# Mutating a minibinder against a putative gamma-glutamylcyclotransferase

The target is a putative gamma-glutamylcyclotransferase from Actinomycetota. Its largely helical site mixes acidic, aromatic and aliphatic side chains.

Target sequence: MTAGLFVYGTLRFPAVLEVLLGRVPDLAPATATGWRVRALPGVVYPGLVADPESVAEGLLMTGLTAAERRLLDEYESDLYELVSLSLDDGRTAWAYAWKDATEPYDWDLARFTDHDLATYAEGCRLWRQAYDTT

Starting 82-residue binder: MSSEFDRLINELIEELRREVRRGNHREAFRIAREILKELKRAVRDPEVAELIRKVAELARRGKHFEFIYAIFVLIKRMRARR

The two are predicted to dock like this:
Amino acid sequence: MTAGLFVYGTLRFPAVLEVLLGRVPDLAPATATGWRVRALPGVVYPGLVADPESVAEGLLMTGLTAAERRLLDEYESDLYELVSLSLDDGRTAWAYAWKDATEPYDWDLARFTDHDLATYAEGCRLWRQAYDTT
Amino acid sequence: MSSEFDRLINELIEELRREVRRGNHREAFRIAREILKELKRAVRDPEVAELIRKVAELARRGKHFEFIYAIFVLIKRMRARR
Repeated sequence: MTAGLFVYGTLRFPAVLEVLLGRVPDLAPATATGWRVRALPGVVYPGLVADPESVAEGLLMTGLTAAERRLLDEYESDLYELVSLSLDDGRTAWAYAWKDATEPYDWDLARFTDHDLATYAEGCRLWRQAYDTT
Repeated sequence: MSSEFDRLINELIEELRREVRRGNHREAFRIAREILKELKRAVRDPEVAELIRKVAELARRGKHFEFIYAIFVLIKRMRARR
């Protein structure tokens, strides 16, 4: 409960968090040396992978309730593995790491923001409705 | 509706949720159509039957997201009548 969640991809967006959680939790800039945010084959969302020569940029999310955390874990668990990592400010955080192949290039945050975010958020809304219906 | 029917519907919703999460909208749409097929088989209420026809029209017109949203509304409506 006390360790925060390092978010580096689609969960860093208020539009996504509003749809999944109904609010935007506290978010603060954070970096994680030894990690890299890669594009994934055939999808618009990224993967976090270990890379000693890289620094992953993201946000530290704090203040999640137990129910909110369970929801995010269910949202990500089919695709990602939950790992513990060290942030550059010395804090330990949880992150959803990618466990399969990636593209040989980095995820393009600006492109996602400009071209994919709105449609992605609609998919999140469908996901949440399905979650609530079961 | 039976507990077996609810179990089947929930299994299909779980599959739909996974495909939506992955961005596989074509497969999500196919699963939603399968859910509708099962709801058609279980419907007893003429009012719900009319809603099913309206929802099916969304799929025919290519209104894929609207169709999927309508499927969830329909499921909730049918469960509330138990």

Every structure and binding effect described here is computed, not measured. Each variant modifies the baseline, the best binder so far.

## Arg21Met

Is Arg21Met a gain-of-binding variant? No, it is predicted to lose heavily. On binder helix 1, Arg21 forms a salt bridge with target Glu76, hydrogen-bonds to Tyr120 and the Tyr75 backbone, and lies against Tyr75 and Leu79. Methionine cannot supply those polar links, which may explain why no reliable complex emerges.

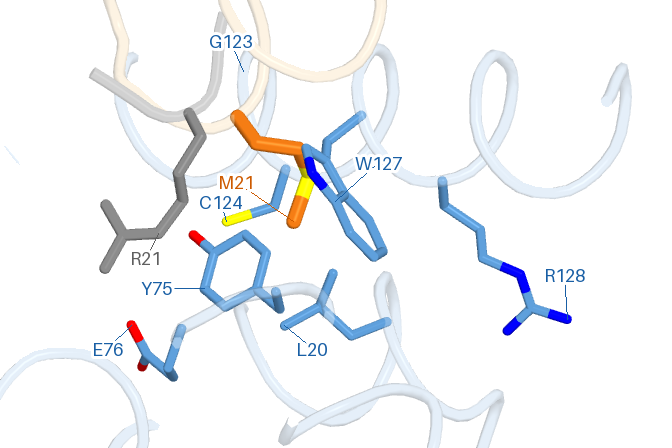
Arg21Met overlaid on the baseline pose, with the old side chain gray, the new orange, and target residues including Tyr75, Glu76 and Trp127 blue. Dashes in these pictures mark polar contacts in a single prediction; only those that persist from model to model count as bonds in the text.

## His25Phe

Does His25Phe make the binder bind better? Yes, predicted binding goes up. On binder helix 2, histidine only grazes target Thr119, whereas phenylalanine rests on Gly123. Glycine has no side chain, so it plausibly leaves room for a flat, nonpolar ring. The mutation joins the baseline.

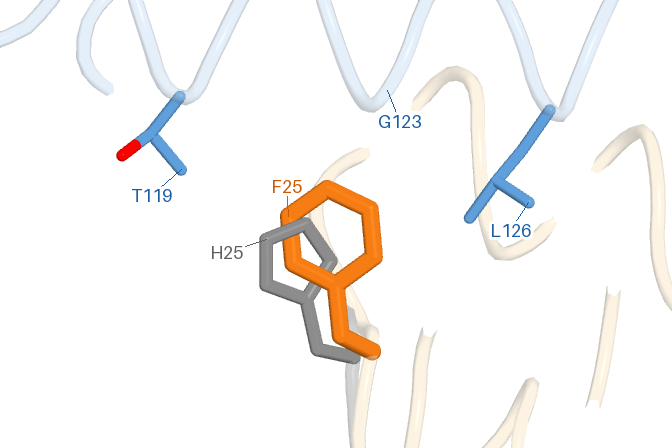
His25Phe beside target Thr119, Gly123 and Leu126.

## Arg21Asn

How does Arg21Asn affect complex formation? It is predicted to be strongly disfavoured. No dependable binding arrangement appears. Asparagine is polar, but probably too short to span target Tyr75, Glu76 and Tyr120, and it lacks arginine's charge.

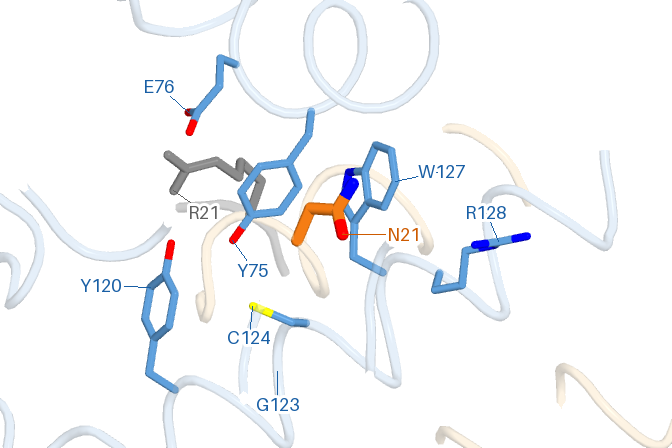
Arg21Asn overlaid on the baseline pose, near target Tyr75, Glu76 and Tyr120.

## Arg22Met + Ile75Val

Is Arg22Met + Ile75Val a downgrade? Yes, a large predicted one. Binder Arg22 leans on target Leu79, while methionine merely brushes Val43, Tyr45 and Leu79. On binder helix 4, Val75 keeps isoleucine's contact with target Thr133. Looser packing may contribute, but neither mutation can be blamed individually.

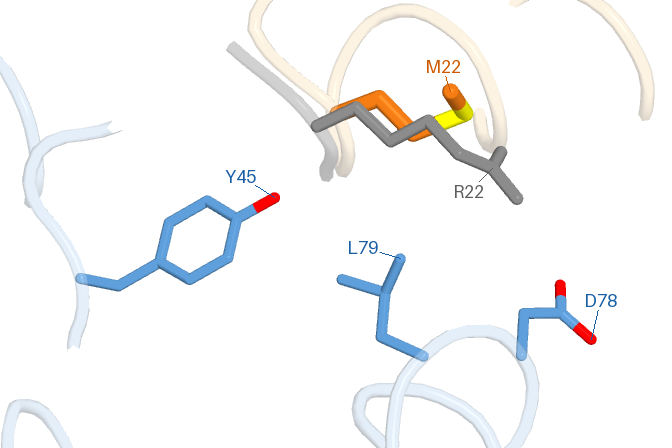
Arg22Met beside target Tyr45, Asp78 and Leu79.

## Arg21Gln

Is Arg21Gln a gain, a loss or neutral? A large predicted loss. The binder finds no convincing placement. Glutamine reaches farther than asparagine, yet cannot replace arginine's salt bridge to target Glu76.

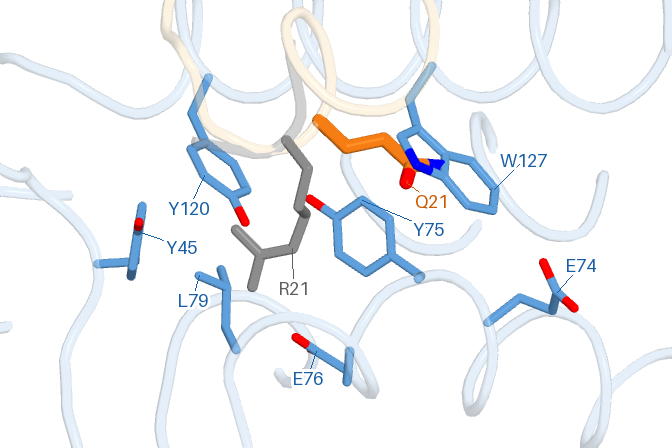
Arg21Gln overlaid on the baseline pose, near target Tyr75, Glu76, Leu79 and Tyr120.

## Val20Leu

Should Val20Leu count as a gain-of-binding variant? Yes, it gains predicted binding. On binder helix 1, valine touches target Gly123, Leu126 and Trp127. Leucine keeps only the last two, but its larger side chain may fit their hydrophobic surface better. Elsewhere, binder Phe65 gains contact with target Thr119, while binder Asn10 and Arg18 release target Thr134 and Asp78, respectively. Leu20 is carried forward.

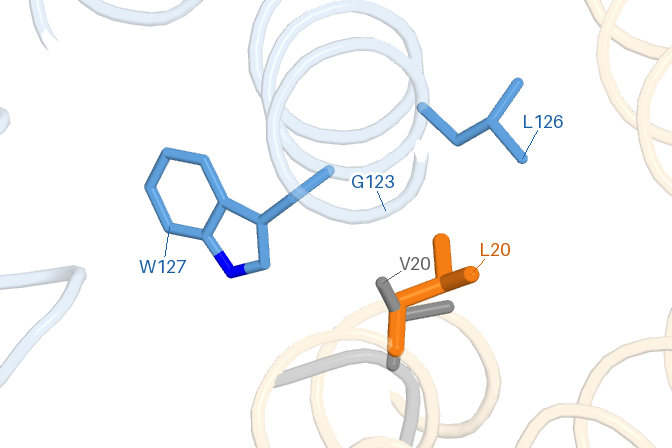
Val20Leu beside target Gly123, Leu126 and Trp127.

## Arg17Ile

Does Arg17Ile improve binding? No, predicted binding is far worse. On binder helix 1, Arg17 pairs its charge with target Glu74 and lies along Trp127, Ala130 and Tyr131. Isoleucine yields no credible complex, probably because it lacks both reach and charge.

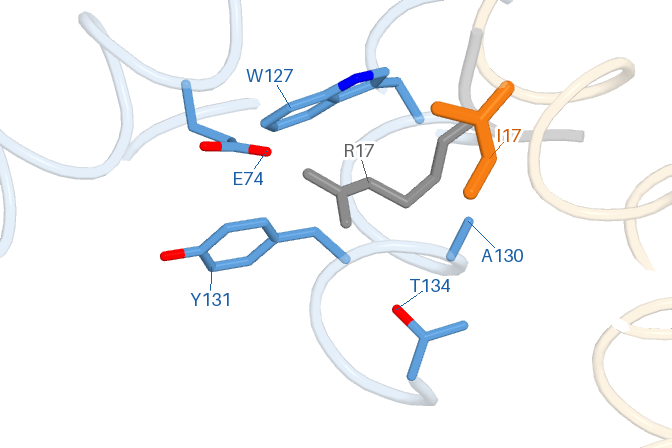
Arg17Ile near target Glu74, Trp127, Ala130 and Tyr131.

## Arg22Glu + Ile68Lys

What does Arg22Glu + Ile68Lys do to complex formation? It is predicted to be heavily disfavoured. Binder Arg22 and Ile68 normally meet target Leu79 and Leu126, respectively, but this variant has no trustworthy placement. Glutamate near the target's acidic residues could be costly, as could lysine against a leucine.

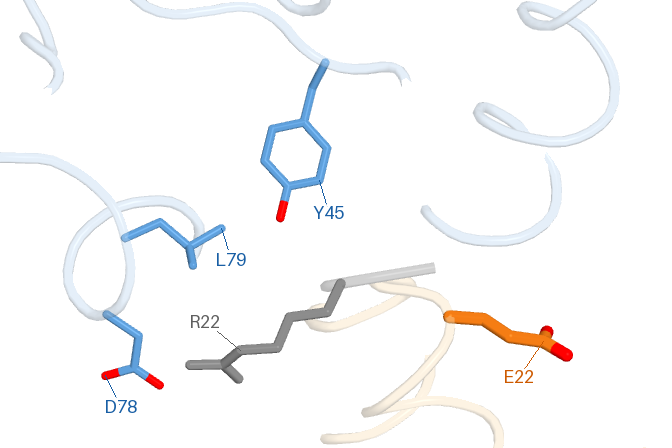
Arg22Glu overlaid on the baseline pose, near target Tyr45, Asp78 and Leu79.

## Arg17Tyr + Phe72Tyr

Is Arg17Tyr + Phe72Tyr a step down? Yes, a steep one is predicted. No reliable complex emerges. Binder Tyr17 cannot keep the salt bridge to target Glu74, while binder Tyr72 adds a hydroxyl where phenylalanine covers target Gln129, Ala130 and Thr133. Arg17Ile makes the lost charge a suspect, without clearing Phe72Tyr.

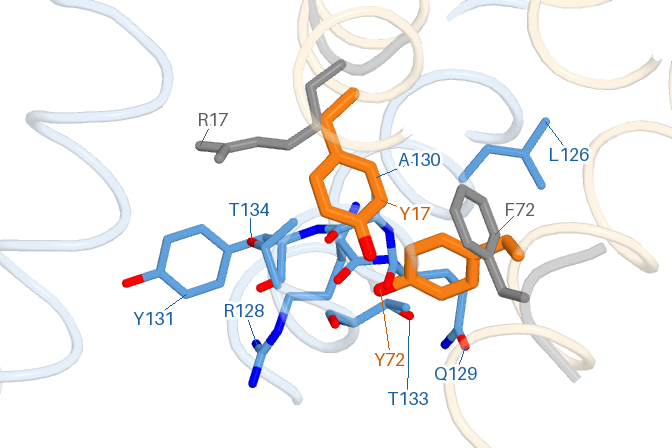
Arg17Tyr + Phe72Tyr overlaid on the baseline pose, near target Gln129, Ala130, Tyr131 and Thr133.

## Phe65Pro + Arg79Gln

Gain, loss or neutral for Phe65Pro + Arg79Gln? A major computed loss. Binder Phe65 covers target Thr119, Glu122 and Leu126, whereas proline only skims Leu126 and may distort binder helix 4. On that helix, Gln79 loses arginine's hydrogen bond to the target's Thr133 backbone. Either change could be responsible.

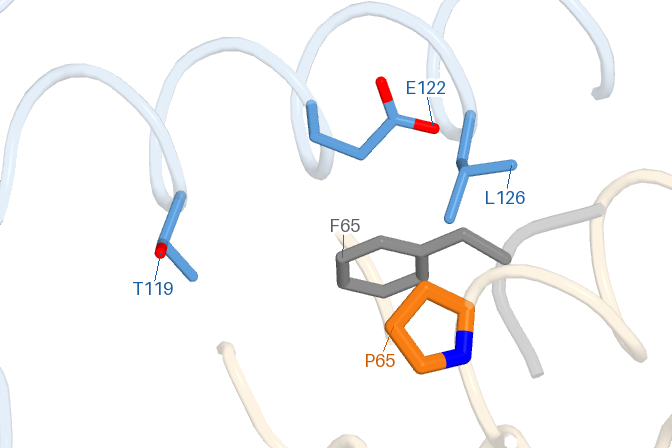
Phe65Pro beside target Thr119, Glu122 and Leu126.

## Arg21Gln with Leu20 present

Does Arg21Gln gain binding on this baseline? No, predicted binding falls sharply. This time glutamine is placed against target Tyr75 and Leu79, keeping the backbone hydrogen bond. Arginine's links to target Glu76 and Tyr120 are missing, suggesting that its charged tip matters greatly.

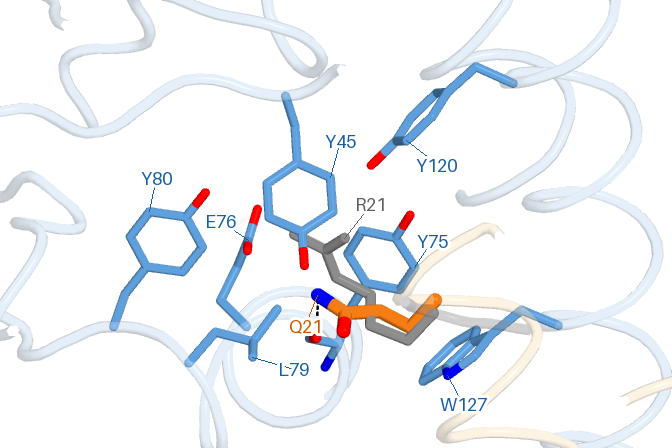
Arg21Gln beside target Tyr75, Glu76, Leu79 and Tyr120.

## Arg22Phe

Does Arg22Phe strengthen binding? No, predicted binding stays about the same. Both side chains rest on target Leu79, so packing seems to matter more here than positive charge. The baseline keeps Arg22.

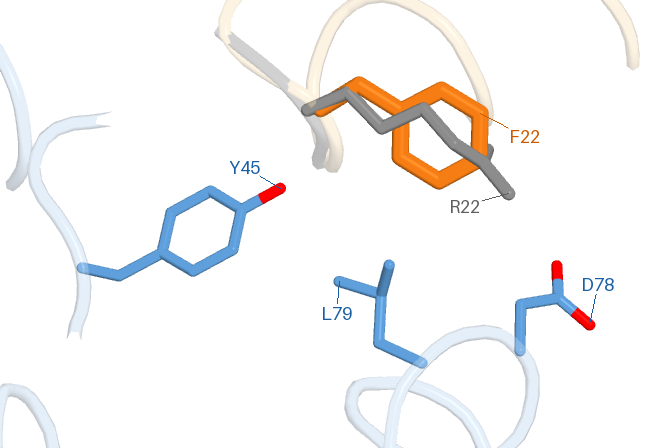
Arg22Phe beside target Tyr45, Asp78 and Leu79.

## Phe65Arg

How does complex formation respond to Phe65Arg? It is predicted to be much less favourable. Arginine makes only glancing contact where the ring covers target Thr119, Glu122 and Leu126. The binder shifts, and its Tyr69 leaves target Leu126. Despite the nearby acid, this patch appears to prefer a nonpolar ring.

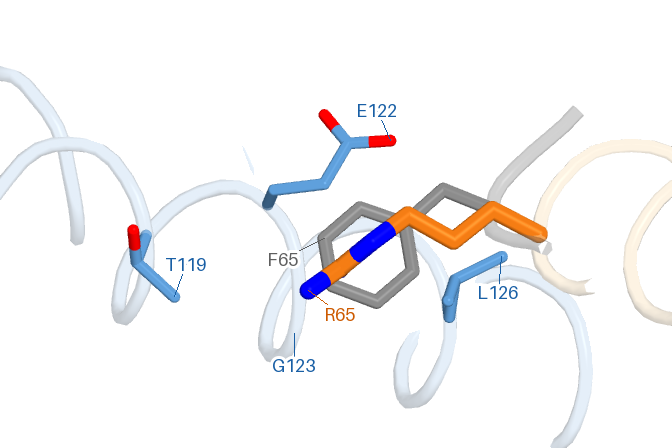
Phe65Arg beside target Thr119, Glu122, Gly123 and Leu126.

## Ile13Met

Should Ile13Met be considered a downgrade? Yes, a severe predicted one. On binder helix 1, methionine retains isoleucine's contacts with target Ala130 and Thr133 but loses Thr134. Binder Phe72 trades target Thr133 for Leu126, and binder Phe65 leaves target Thr119. Branched isoleucine may seat the helices better than flexible methionine.

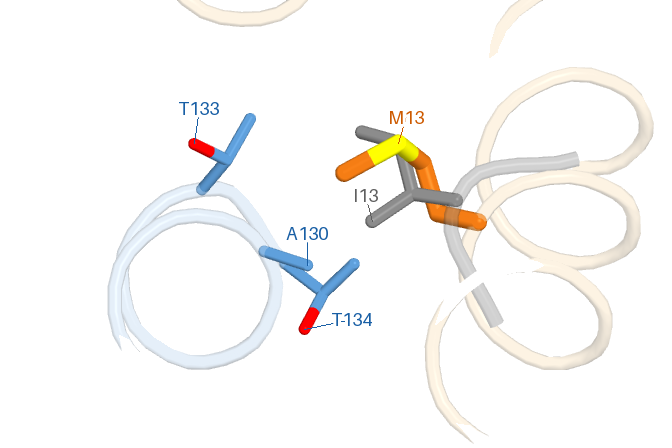
Ile13Met beside target Ala130, Thr133 and Thr134.

## Arg22His + Tyr69Phe

Is Arg22His + Tyr69Phe a gain, a loss or neutral? A large modelled loss. In the baseline, binder Arg22 meets target Leu79, and binder Tyr69 meets target Leu126 and Gln129. The variant has no dependable placement, and the contacts do not explain why.

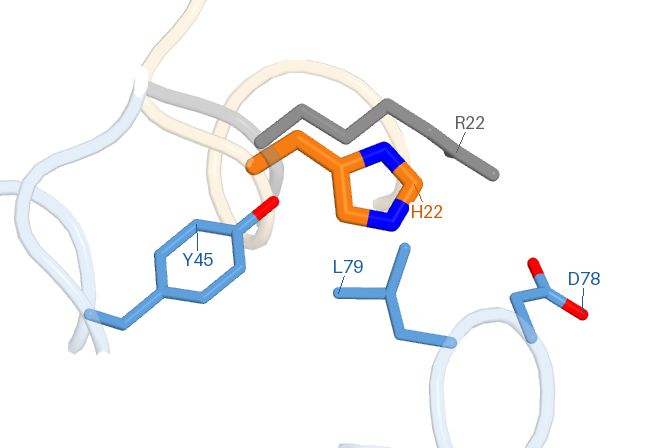
Arg22His overlaid on the baseline pose, near target Tyr45, Asp78 and Leu79.

## Glu14Asn + Tyr69Ser

Is Glu14Asn + Tyr69Ser a gain-of-binding variant? Yes, it is predicted to gain binding. On binder helix 4, serine exchanges tyrosine's packing against target Leu126 and Gln129 for a hydrogen bond to Gln129, and binder Lys76 now reaches target Thr133. Binder position 14 only grazes target Thr134, before and after. The new bond may help, but the mutations' effects are not separated. Both enter the baseline.

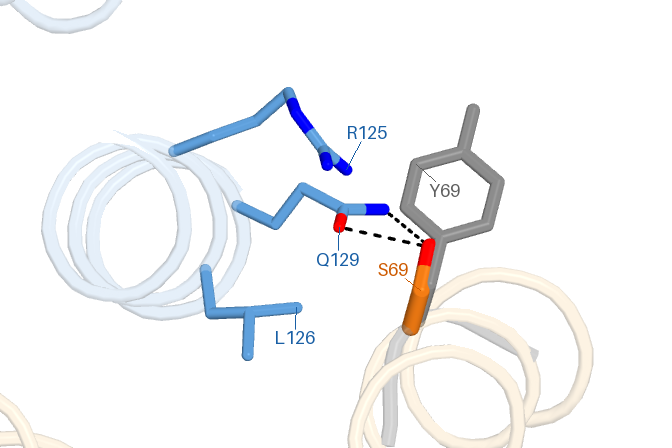
Tyr69Ser beside target Arg125, Leu126 and Gln129.

## Arg17Lys + Phe72Leu

Does Arg17Lys + Phe72Leu bind better? No, predicted binding is roughly unchanged. Lysine preserves the salt bridge to target Glu74 and the packing along Trp127, Ala130 and Tyr131. Leucine still covers target Gln129, Ala130 and Thr133. Conserving charge and hydrophobicity appears sufficient for this pair, but neither mutation is carried forward.

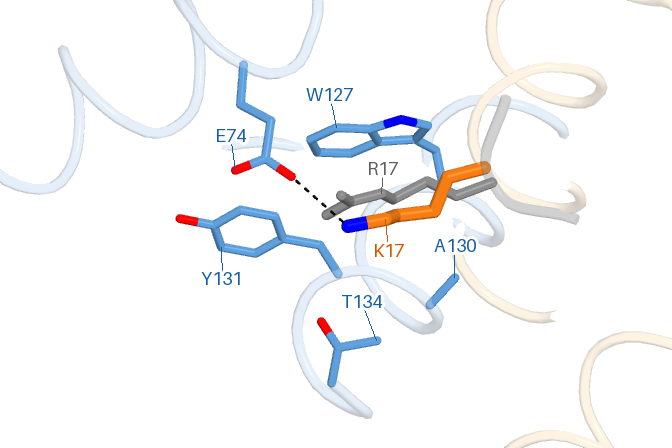
Arg17Lys beside target Glu74, Trp127, Ala130 and Tyr131.

## Glu14Asn + Val20Leu + His25Phe + Tyr69Ser

The best design carries these four mutations and is predicted to bind far better than the starting binder.

Its sequence: MSSEFDRLINELINELRRELRRGNFREAFRIAREILKELKRAVRDPEVAELIRKVAELARRGKHFEFISAIFVLIKRMRARR

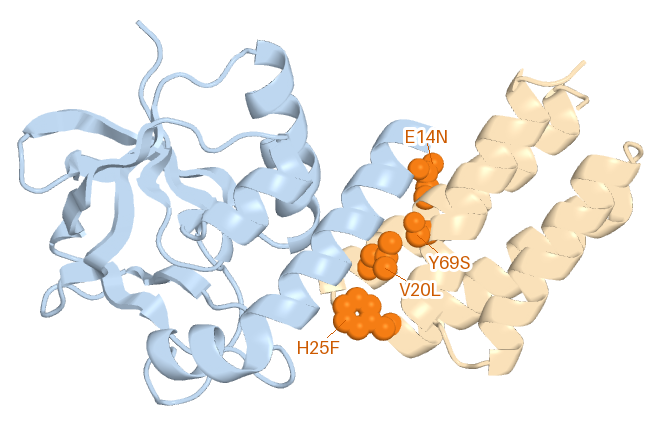
The whole complex, with the target pale blue, the binder pale orange and the mutated side chains as orange spheres.

## What this target wants from a binder

The predictions favour long, positive side chains at binder positions 17 and 21, facing target Glu74 and Glu76. Position 21 prefers arginine to every replacement tried, while position 17 accepts lysine, at least alongside Phe72Leu.

Along the target helix from Thr119 to Thr133, they favour nonpolar binder residues of particular shapes: isoleucine at 13, leucine at 20, and phenylalanine at 25 and 65. Hydrophobic residues at binder positions 68, 72 and 75 complete that surface, though none is tested alone. Binder position 22 takes arginine or phenylalanine, and Ser69 is favoured together with Asn14.

The predictions argue against removing the charge at binder position 17 or 21, putting arginine at 65, or assuming that a mild-looking swap such as Ile13Met is harmless.